Replacements in a minibinder against acyl carrier protein

The target is acyl carrier protein from Sphingomonadales.

Target sequence: MTDRQPIFDSVLSQIAPFNKKGVELTEATTFAGDLEWDSLTVMDFVAAIEDEFDIIITMNMQAEIETVGQLVDAVAKLKG

Starting binder sequence: WGLSPDSARILQRIGEVNAARLKRRHGIVIAPQDLSMRALRRFVRDVLRLGAEGREDEFADDERELLRELNAFRRRKQ

This is the structural model for those sequences.
């Protein structure tokens, strides 16, 4: 059983070390735009998500995930 | 991820060089776009570590080129 809220909370916690600007985090927050992450930061963050949830997020999924909400949805789907 | 073209290109390069090394060393055939982010992170850390240790003689040509690209990219983003 996959509850979206614990995934959302965990994703926000994983963002915190990388949120140097203190951007307000909502489901609409974008990684490259709002958080201003470059590819190496995205790589490190997503790898941490993979570790936490024991899932695989590939480069192939790149175009489909731009916001926090989209990542949470992808994690829930991959866990399910 | 909404990455700039420059950022997207460095990720593509990381994947390409990683996949080439897997084929050379282990006979593993995998498209770069199918690699996990953990695999990419581990590979980048290994390349940077060997570079910092002065072990460039252990690099294939493409890995040595990638180290130069990573260093240039990191300088631009500081």
């Amino acid at each position: 059983m996959t509850d979206r809220q614990p995934i959302f909370d965990s994703v926000l916690s994983q963002i915190a070390p990388f949120n140097k600007k203190g951007v307000e985090l909502t489901e609409a927050t974008t990684f490259a735009g709002d958080l201003e992450w470059d590819s190496l930061t995205v790589m490190d963050f997503v790898a941490a998500i993979e570790d936490e949830f024991d899932i695989i997020i590939t480069m192939n999924m790149q175009a489909e995930i731009e916001t926090v909400g989209q990542l949470v949805d992808a994690v829930a789907k991959l866990k399910g | 991820w909404g990455l700039s073209p420059d950022s997207a290109r460095i990720l593509q390069r990381i994947g390409e060089v990683n996949a080439a090394r897997l084929k050379r060393r282990h006979g593993i055939v995998i498209a770069p776009q199918d690699l996990s982010m953990r695999a990419l992170r581990r590979f980048v850390r290994d390349v940077l570590r060997l570079g910092a240790e002065g072990r460039e003689d252990e690099f294939a040509d493409d890995e040595r080129e990638l180290l130069r690209e990573l260093n240039a990219f990191r300088r631009r983003k500081q």

All structures and changes in binding described here come from computational prediction, and none has been measured.

What happens in round 1 when R74K exchanges one positive side chain for another in the binder's third helix?

Result: The modelled interface is essentially unchanged. Lysine rests against the target's L40, which arginine only grazes, while binder L11 and K77 lose touch with target S39 and D38, respectively. The starting design remains the template, the best design so far and the one on which replacements are made.

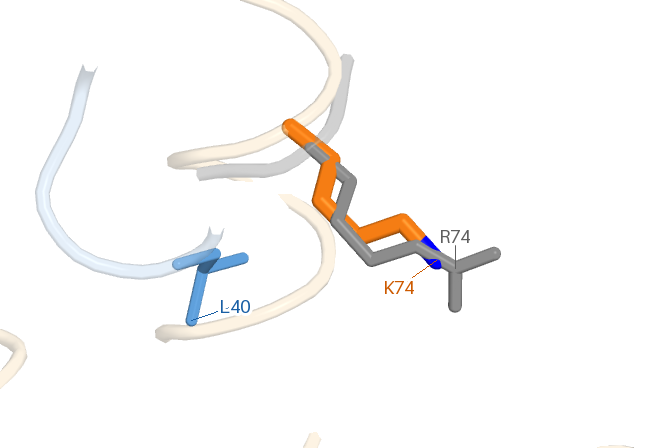
R74K beside target L40, with the old side chain in gray, the new one in orange and target residues in blue. The close-ups each come from a single predicted structure, whose polar contacts are dashed; the text counts only contacts that most of the models share.

How does the binder respond in round 2 to K77N, further along that helix?

Result: The replacement is predicted to stabilize the complex, and N77 enters the template. Lysine lies against the target's acidic D38, whereas the shorter, neutral asparagine hardly reaches it. Binder L3 also leaves target D38, and binder L11 leaves target S39. These losses do not explain the gain.

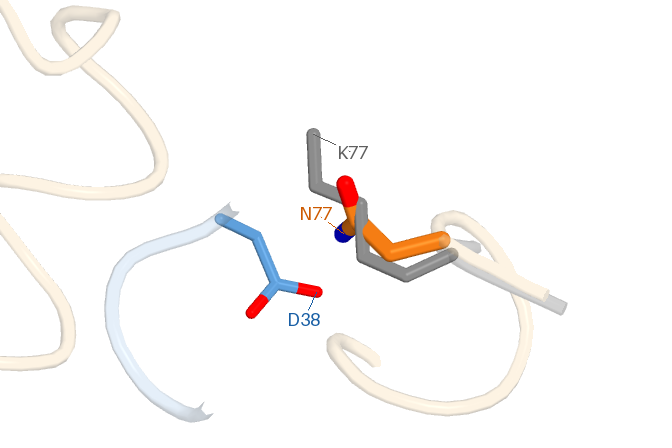
K77N near target D38.

What does R38K, in the binder's second helix, do in round 3?

Result: Predicted stability stays about level, and the template keeps R38. Arginine lies along target A47, E50 and D51, forms salt bridges with both acids and hydrogen-bonds to the backbone of target I55. Lysine retains just the D51 bridge and the bond from its own backbone to E50, which may be enough here.

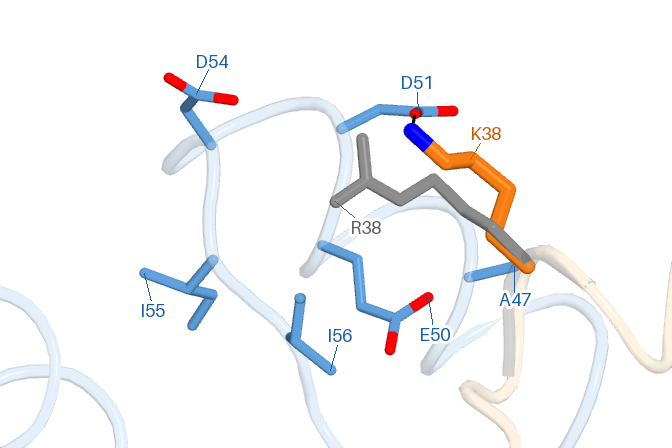
R38K among target A47, E50, D51 and I55.

Round 4 combines replacements in the first and third helices: what comes of I10M + F73Y?

Result: The modelled interface improves, and both are carried forward. Tyrosine preserves the ring's contact with target D38 and L40 and, with its added hydroxyl, hydrogen-bonds to the backbone and side chain of target S39. Methionine, like isoleucine, only brushes that serine. Binder S7 gives up part of its hold on target S39, while binder W1 gains contact with target A32 and L71. The tyrosine is a plausible source of the gain, but neither replacement is tested alone.

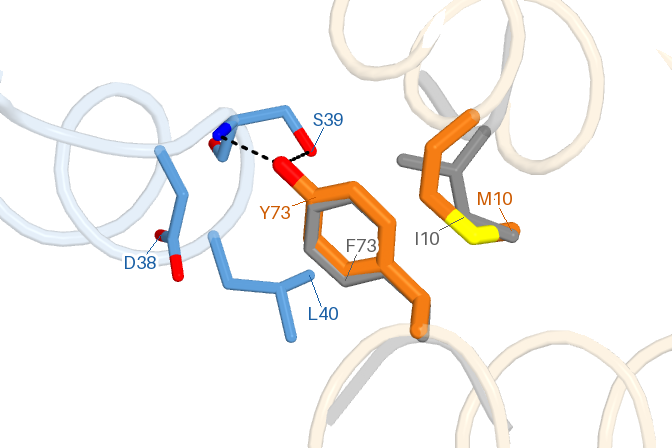
I10M + F73Y with target D38, S39 and L40.

What happens when round 5 repeats R38K on this updated template?

Result: Again the modelled interface holds steady, and R38 stays. As before, lysine keeps the backbone hydrogen bond to target E50 and the salt bridge to target D51 while shedding arginine's other contacts. The repetition suggests that positive charge matters more here than the exact shape carrying it.

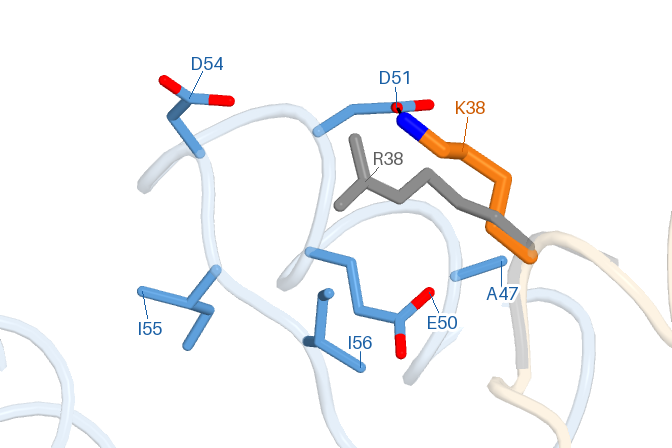
R38K with target A47, E50, D51 and I55.

What follows in round 6 from R45P, in the second helix?

Result: Proline is predicted to destabilize the complex and is set aside. Arginine only skims the target's D44, and proline makes no lasting contact. With so little contact lost, the likelier cause lies within the binder: proline lacks the backbone hydrogen used in helical bonding and may distort a helix that supplies much of the interface.

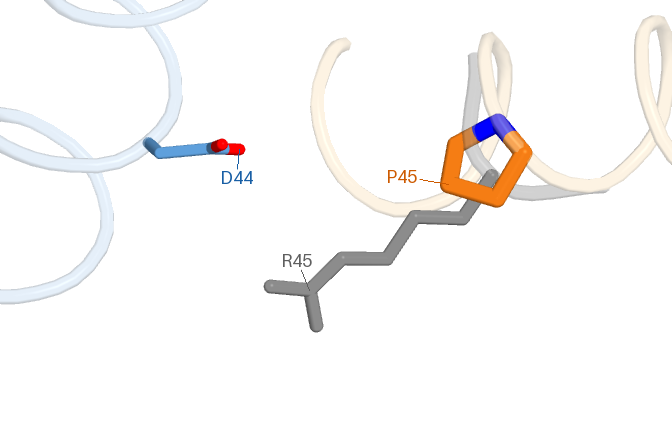
R45P near target D44.

How does D34S + R74F, changing a loop and the third helix, fare in round 7?

Result: The modelled interface deteriorates sharply, so the template stands. Aspartate hydrogen-bonds to target N60, whereas serine merely grazes target T58. Phenylalanine sits against target L40, as arginine does in this template. Farther away, binder W1 loses contact with target A32, I57 and L71, although binder L3, S7 and M37 gain some packing. The lost loop bond may contribute, but the effects of the replacements cannot be separated.

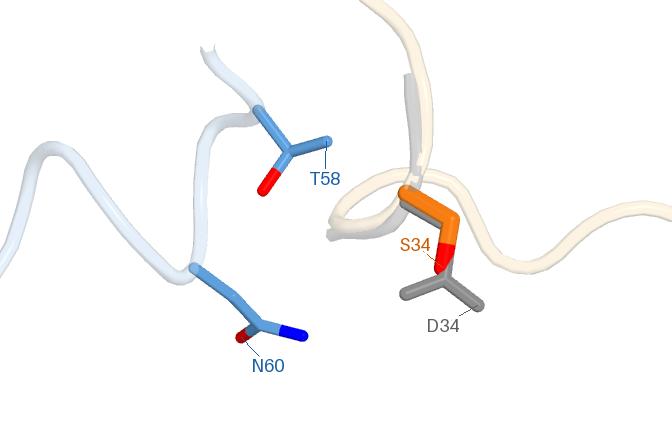
D34S beside target T58 and N60.

What does reversing a charge with R38E do in round 8?

Result: It is predicted to destabilize the complex, and the template retains arginine. Of this position's contacts, only the backbone hydrogen bond to target E50 survives. Binder R41 also loses its salt bridge to target D51, and binder M37 its contact with target A47. Glutamate is probably repelled by the target's E50 and D51, a reading that also fits the tolerance of lysine.

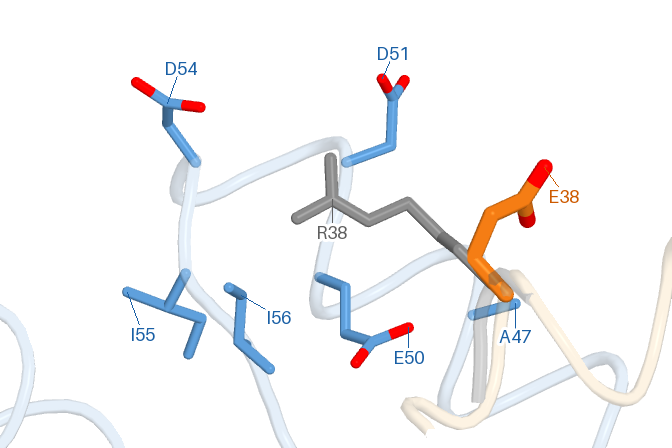
R38E among target A47, E50, D51 and I55.

In round 9, what is the effect of I14W + D34S, in the first helix and the loop after it?

Result: The pair is predicted to destabilize the complex severely and is dropped. Isoleucine lightly touches target L40 and M43, and aspartate bonds to target N60, but neither new residue holds a contact. Binder W1 again leaves target A32, I57 and L71, while new contacts form with target F45, E50 and D44. Sharing D34S with round 7 makes that replacement a suspect, though the bulky tryptophan could be disruptive in its own right.

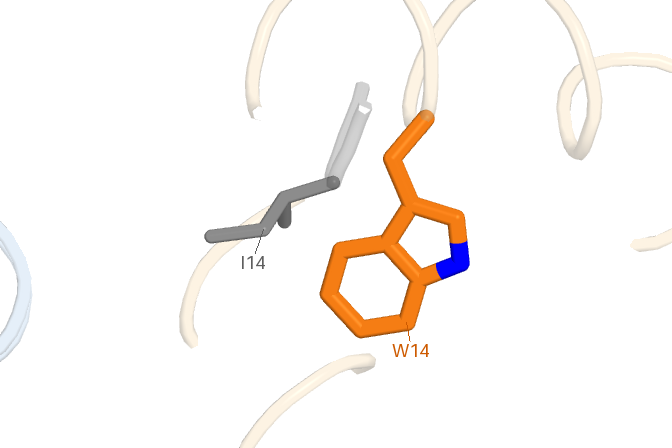
I14W, with the old binder laid onto the new pose.

Where does M10V, a smaller side chain in the first helix, leave the design in round 10?

Result: There is no appreciable change in the modelled interface, and M10 stays. Methionine's faint contact with target S39 disappears with valine. This position seems to contribute little directly, which fits, without proving, a leading role for tyrosine in round 4.

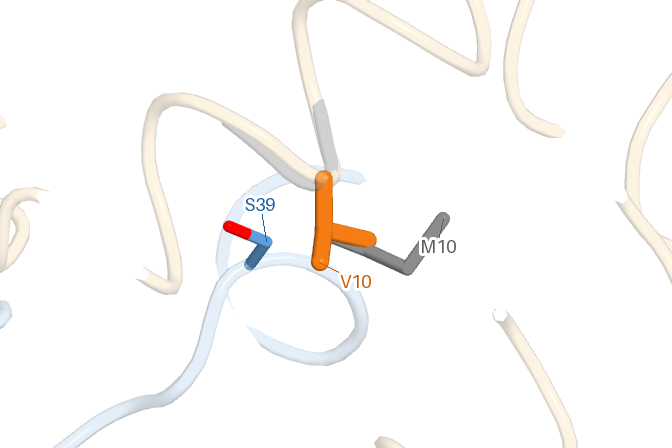
M10V near target S39.

What happens in round 11 when Q33E adds a negative charge to the loop before the second helix?

Result: The complex is predicted to be about as stable as before, leaving the template as it is. Glutamate, like glutamine, leans on target N60 and uses its backbone to hydrogen-bond with target M59 and N60. Such bonds need no particular side chain, which may explain the tolerance, although binder L35 does lose its backbone bond to target M59.

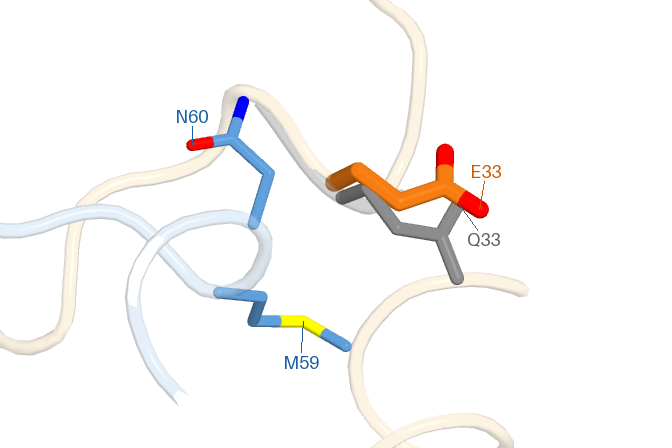
Q33E beside target M59 and N60.

How does the second helix take R41V + V44F in round 12?

Result: The modelled interface deteriorates, and neither replacement is kept. Arginine spans target M43, D44 and A47 and pairs with target D51, but valine reaches only M43. Phenylalanine at binder position 44 keeps target M43 and adds target L40. Binder L11 and I14 gain packing too, while binder Q33 loses a hydrogen bond to target N60. Either lost polar contacts or crowding by the ring could outweigh the added hydrophobic contact.

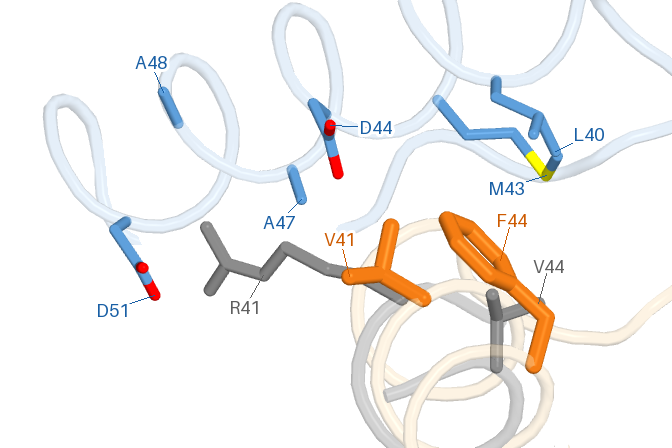
R41V + V44F with target L40, M43, D44, A47 and D51.

What does W1S, at the binder's amino terminus, do in round 13?

Result: The modelled interface improves greatly, and S1 joins the template. Tryptophan nestles among target F31, V42, V46, I57, Q62, I65 and L71, with backbone bonds to target A32, Q62 and I65. Serine instead touches target A63 and bonds to it backbone to backbone. Binder M37 gains target Q62, while binder Q33 and D34 each lose a hydrogen bond to target N60, and binder R38 loses its bridge to target E50.

The contacts alone do not explain so large a gain. Perhaps accommodating tryptophan strains the target or the binder's placement, and serine relieves that strain.

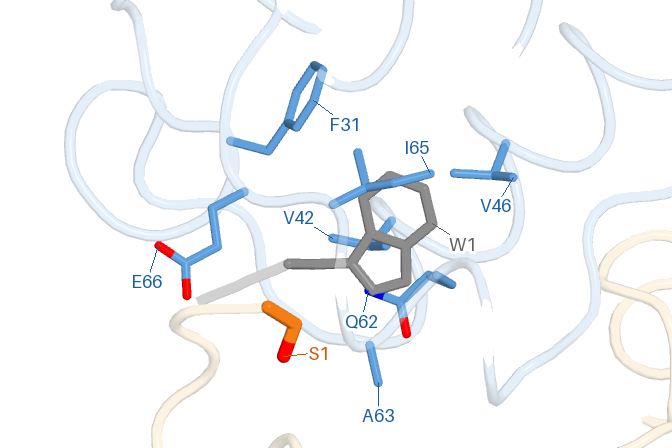
W1S with target F31, V42, V46, Q62, A63 and I65.

What comes of P32G + D34Y, both in the loop before the second helix, in round 14?

Result: Predicted stability hardly moves, and the template is retained. Glycine brushes target M59 just as proline does. Aspartate by now only skims target T58 and N60, and tyrosine settles against N60, while binder M37 loses contact with target M59. Small gains and losses may cancel, and aspartate does not appear essential in this setting.

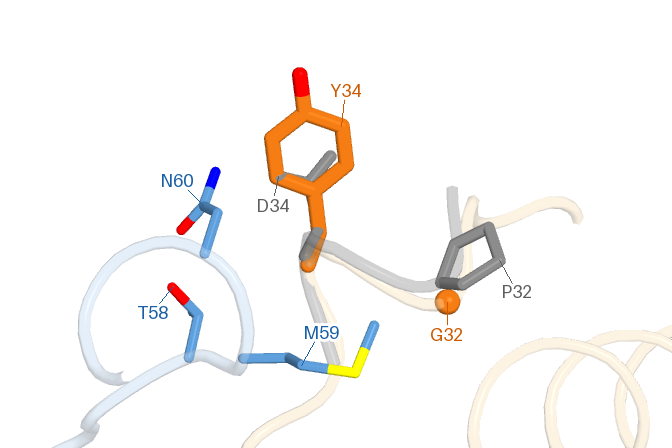
P32G + D34Y near target T58, M59 and N60.

How does the complex respond in round 15 to S36H, just ahead of the second helix?

Result: Histidine is predicted to destabilize the complex greatly, so S36 stays. Serine lies close to target E50, I56, I57 and T58, touching them only lightly. Histidine holds no stable contact, and the whole binder shifts: its S1 leaves target A63, its L3 leaves target S39, and its R38 finds a salt bridge with target D54. The likely lesson is that a residue with little contact can still occupy a space too tight for a ring.

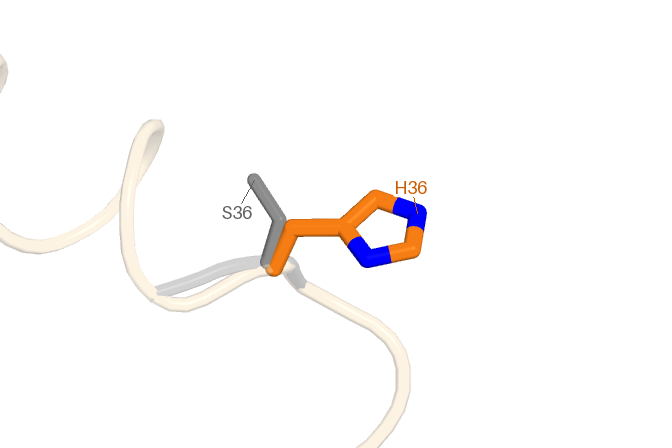
S36H, with the old binder overlaid on the new pose.

What happens when round 16 restores a starting residue through N77K?

Result: The modelled interface neither improves nor deteriorates noticeably, and N77 remains. Both side chains now rest against target D38. The advantage of asparagine in round 2 therefore seems to depend on the rest of the design.

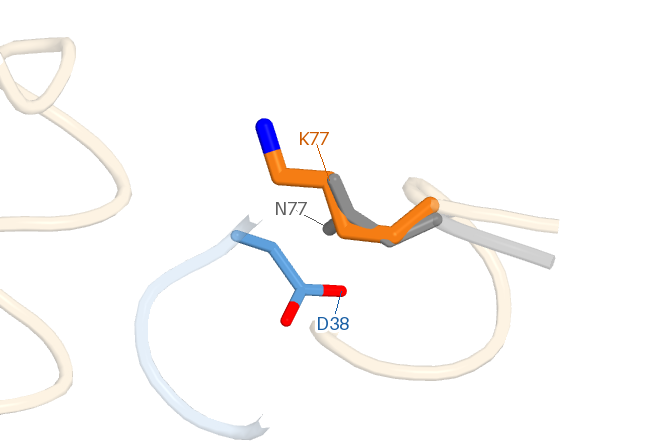
N77K beside target D38.

What does trimming a loop side chain with Q33A do in round 17?

Result: It leaves predicted stability much the same, and the template keeps Q33. Alanine gives up the packing against target N60 but preserves the backbone bonds to target M59 and N60. Together with Q33E, this suggests that the main chain does the work here.

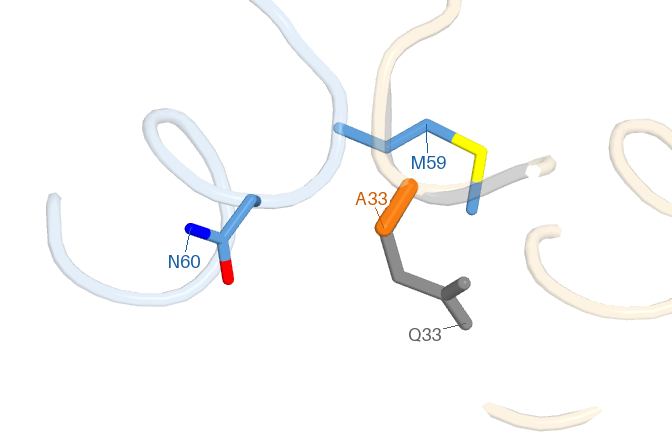
Q33A with target M59 and N60.

In round 18, how does R41S fare in the second helix?

Result: The modelled interface is on a par with the template's, and R41 stays. Serine loses arginine's contact with target A47 and its bridge to target D51, but keeps target M43 and hydrogen-bonds to target D44. Binder L11 gains target M43 as binder M37 loses target A47. The new bond, which valine's side chain cannot make, may compensate, though the loss in round 12 could equally come from V44F.

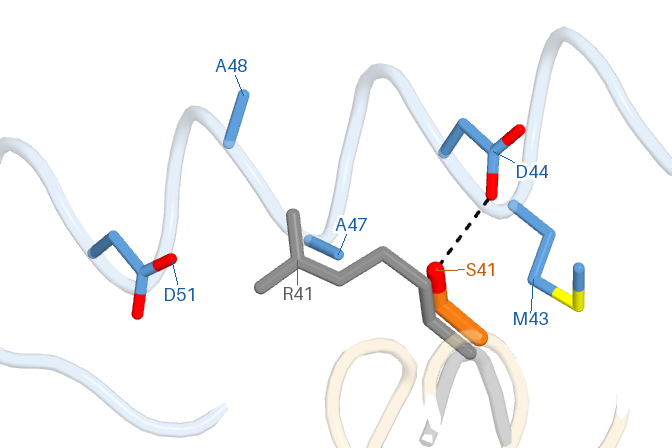
R41S among target M43, D44, A47 and D51.

What is the effect in round 19 of S7A, which removes a hydroxyl from the first helix?

Result: No real change in stability is predicted, and S7 is retained. Both residues hydrogen-bond to target S39 through their backbone, so the hydroxyl appears dispensable.

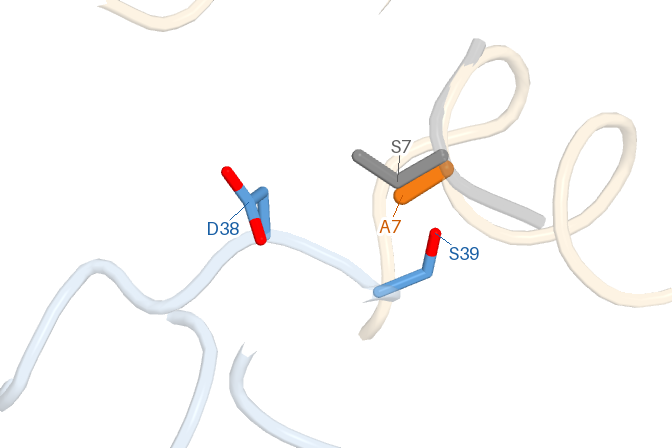
S7A near target D38 and S39.

The best design overall is the template from round 13, carrying W1S + I10M + F73Y + K77N. Its modelled interface is greatly improved over the start and is predicted with confidence.

Final binder sequence: SGLSPDSARMLQRIGEVNAARLKRRHGIVIAPQDLSMRALRRFVRDVLRLGAEGREDEFADDERELLRELNAYRRRNQ

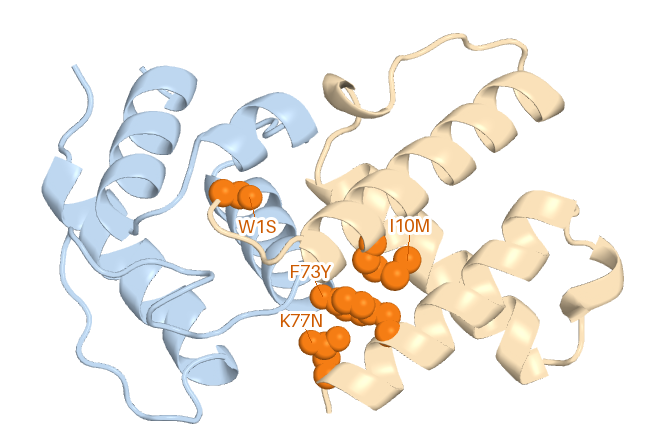
The whole final complex, with the target in pale blue, the binder in pale orange and side chains that differ from the start as orange spheres.

What, then, does this target want from a binder? The predictions favor a second helix that sets hydrophobic M37, L40 and V44 against the target surface around M43, with a positive side chain, arginine or lysine, at binder position 38 facing target E50 and D51. Binder position 41 accepts arginine or serine. The preceding loop holds target M59 and N60 through the backbone of binder residues 33 and 35, leaving latitude in the side chain at 33.

At the edges, the predictions favor serine over tryptophan at binder position 1, a small residue at 36, and probably tyrosine at 73 to bond with target S39. Asparagine at binder position 77 is at least as good as lysine. They disfavor a negative charge at binder position 38, proline at 45 and histidine at 36, along with the combinations D34S + R74F, I14W + D34S and R41V + V44F.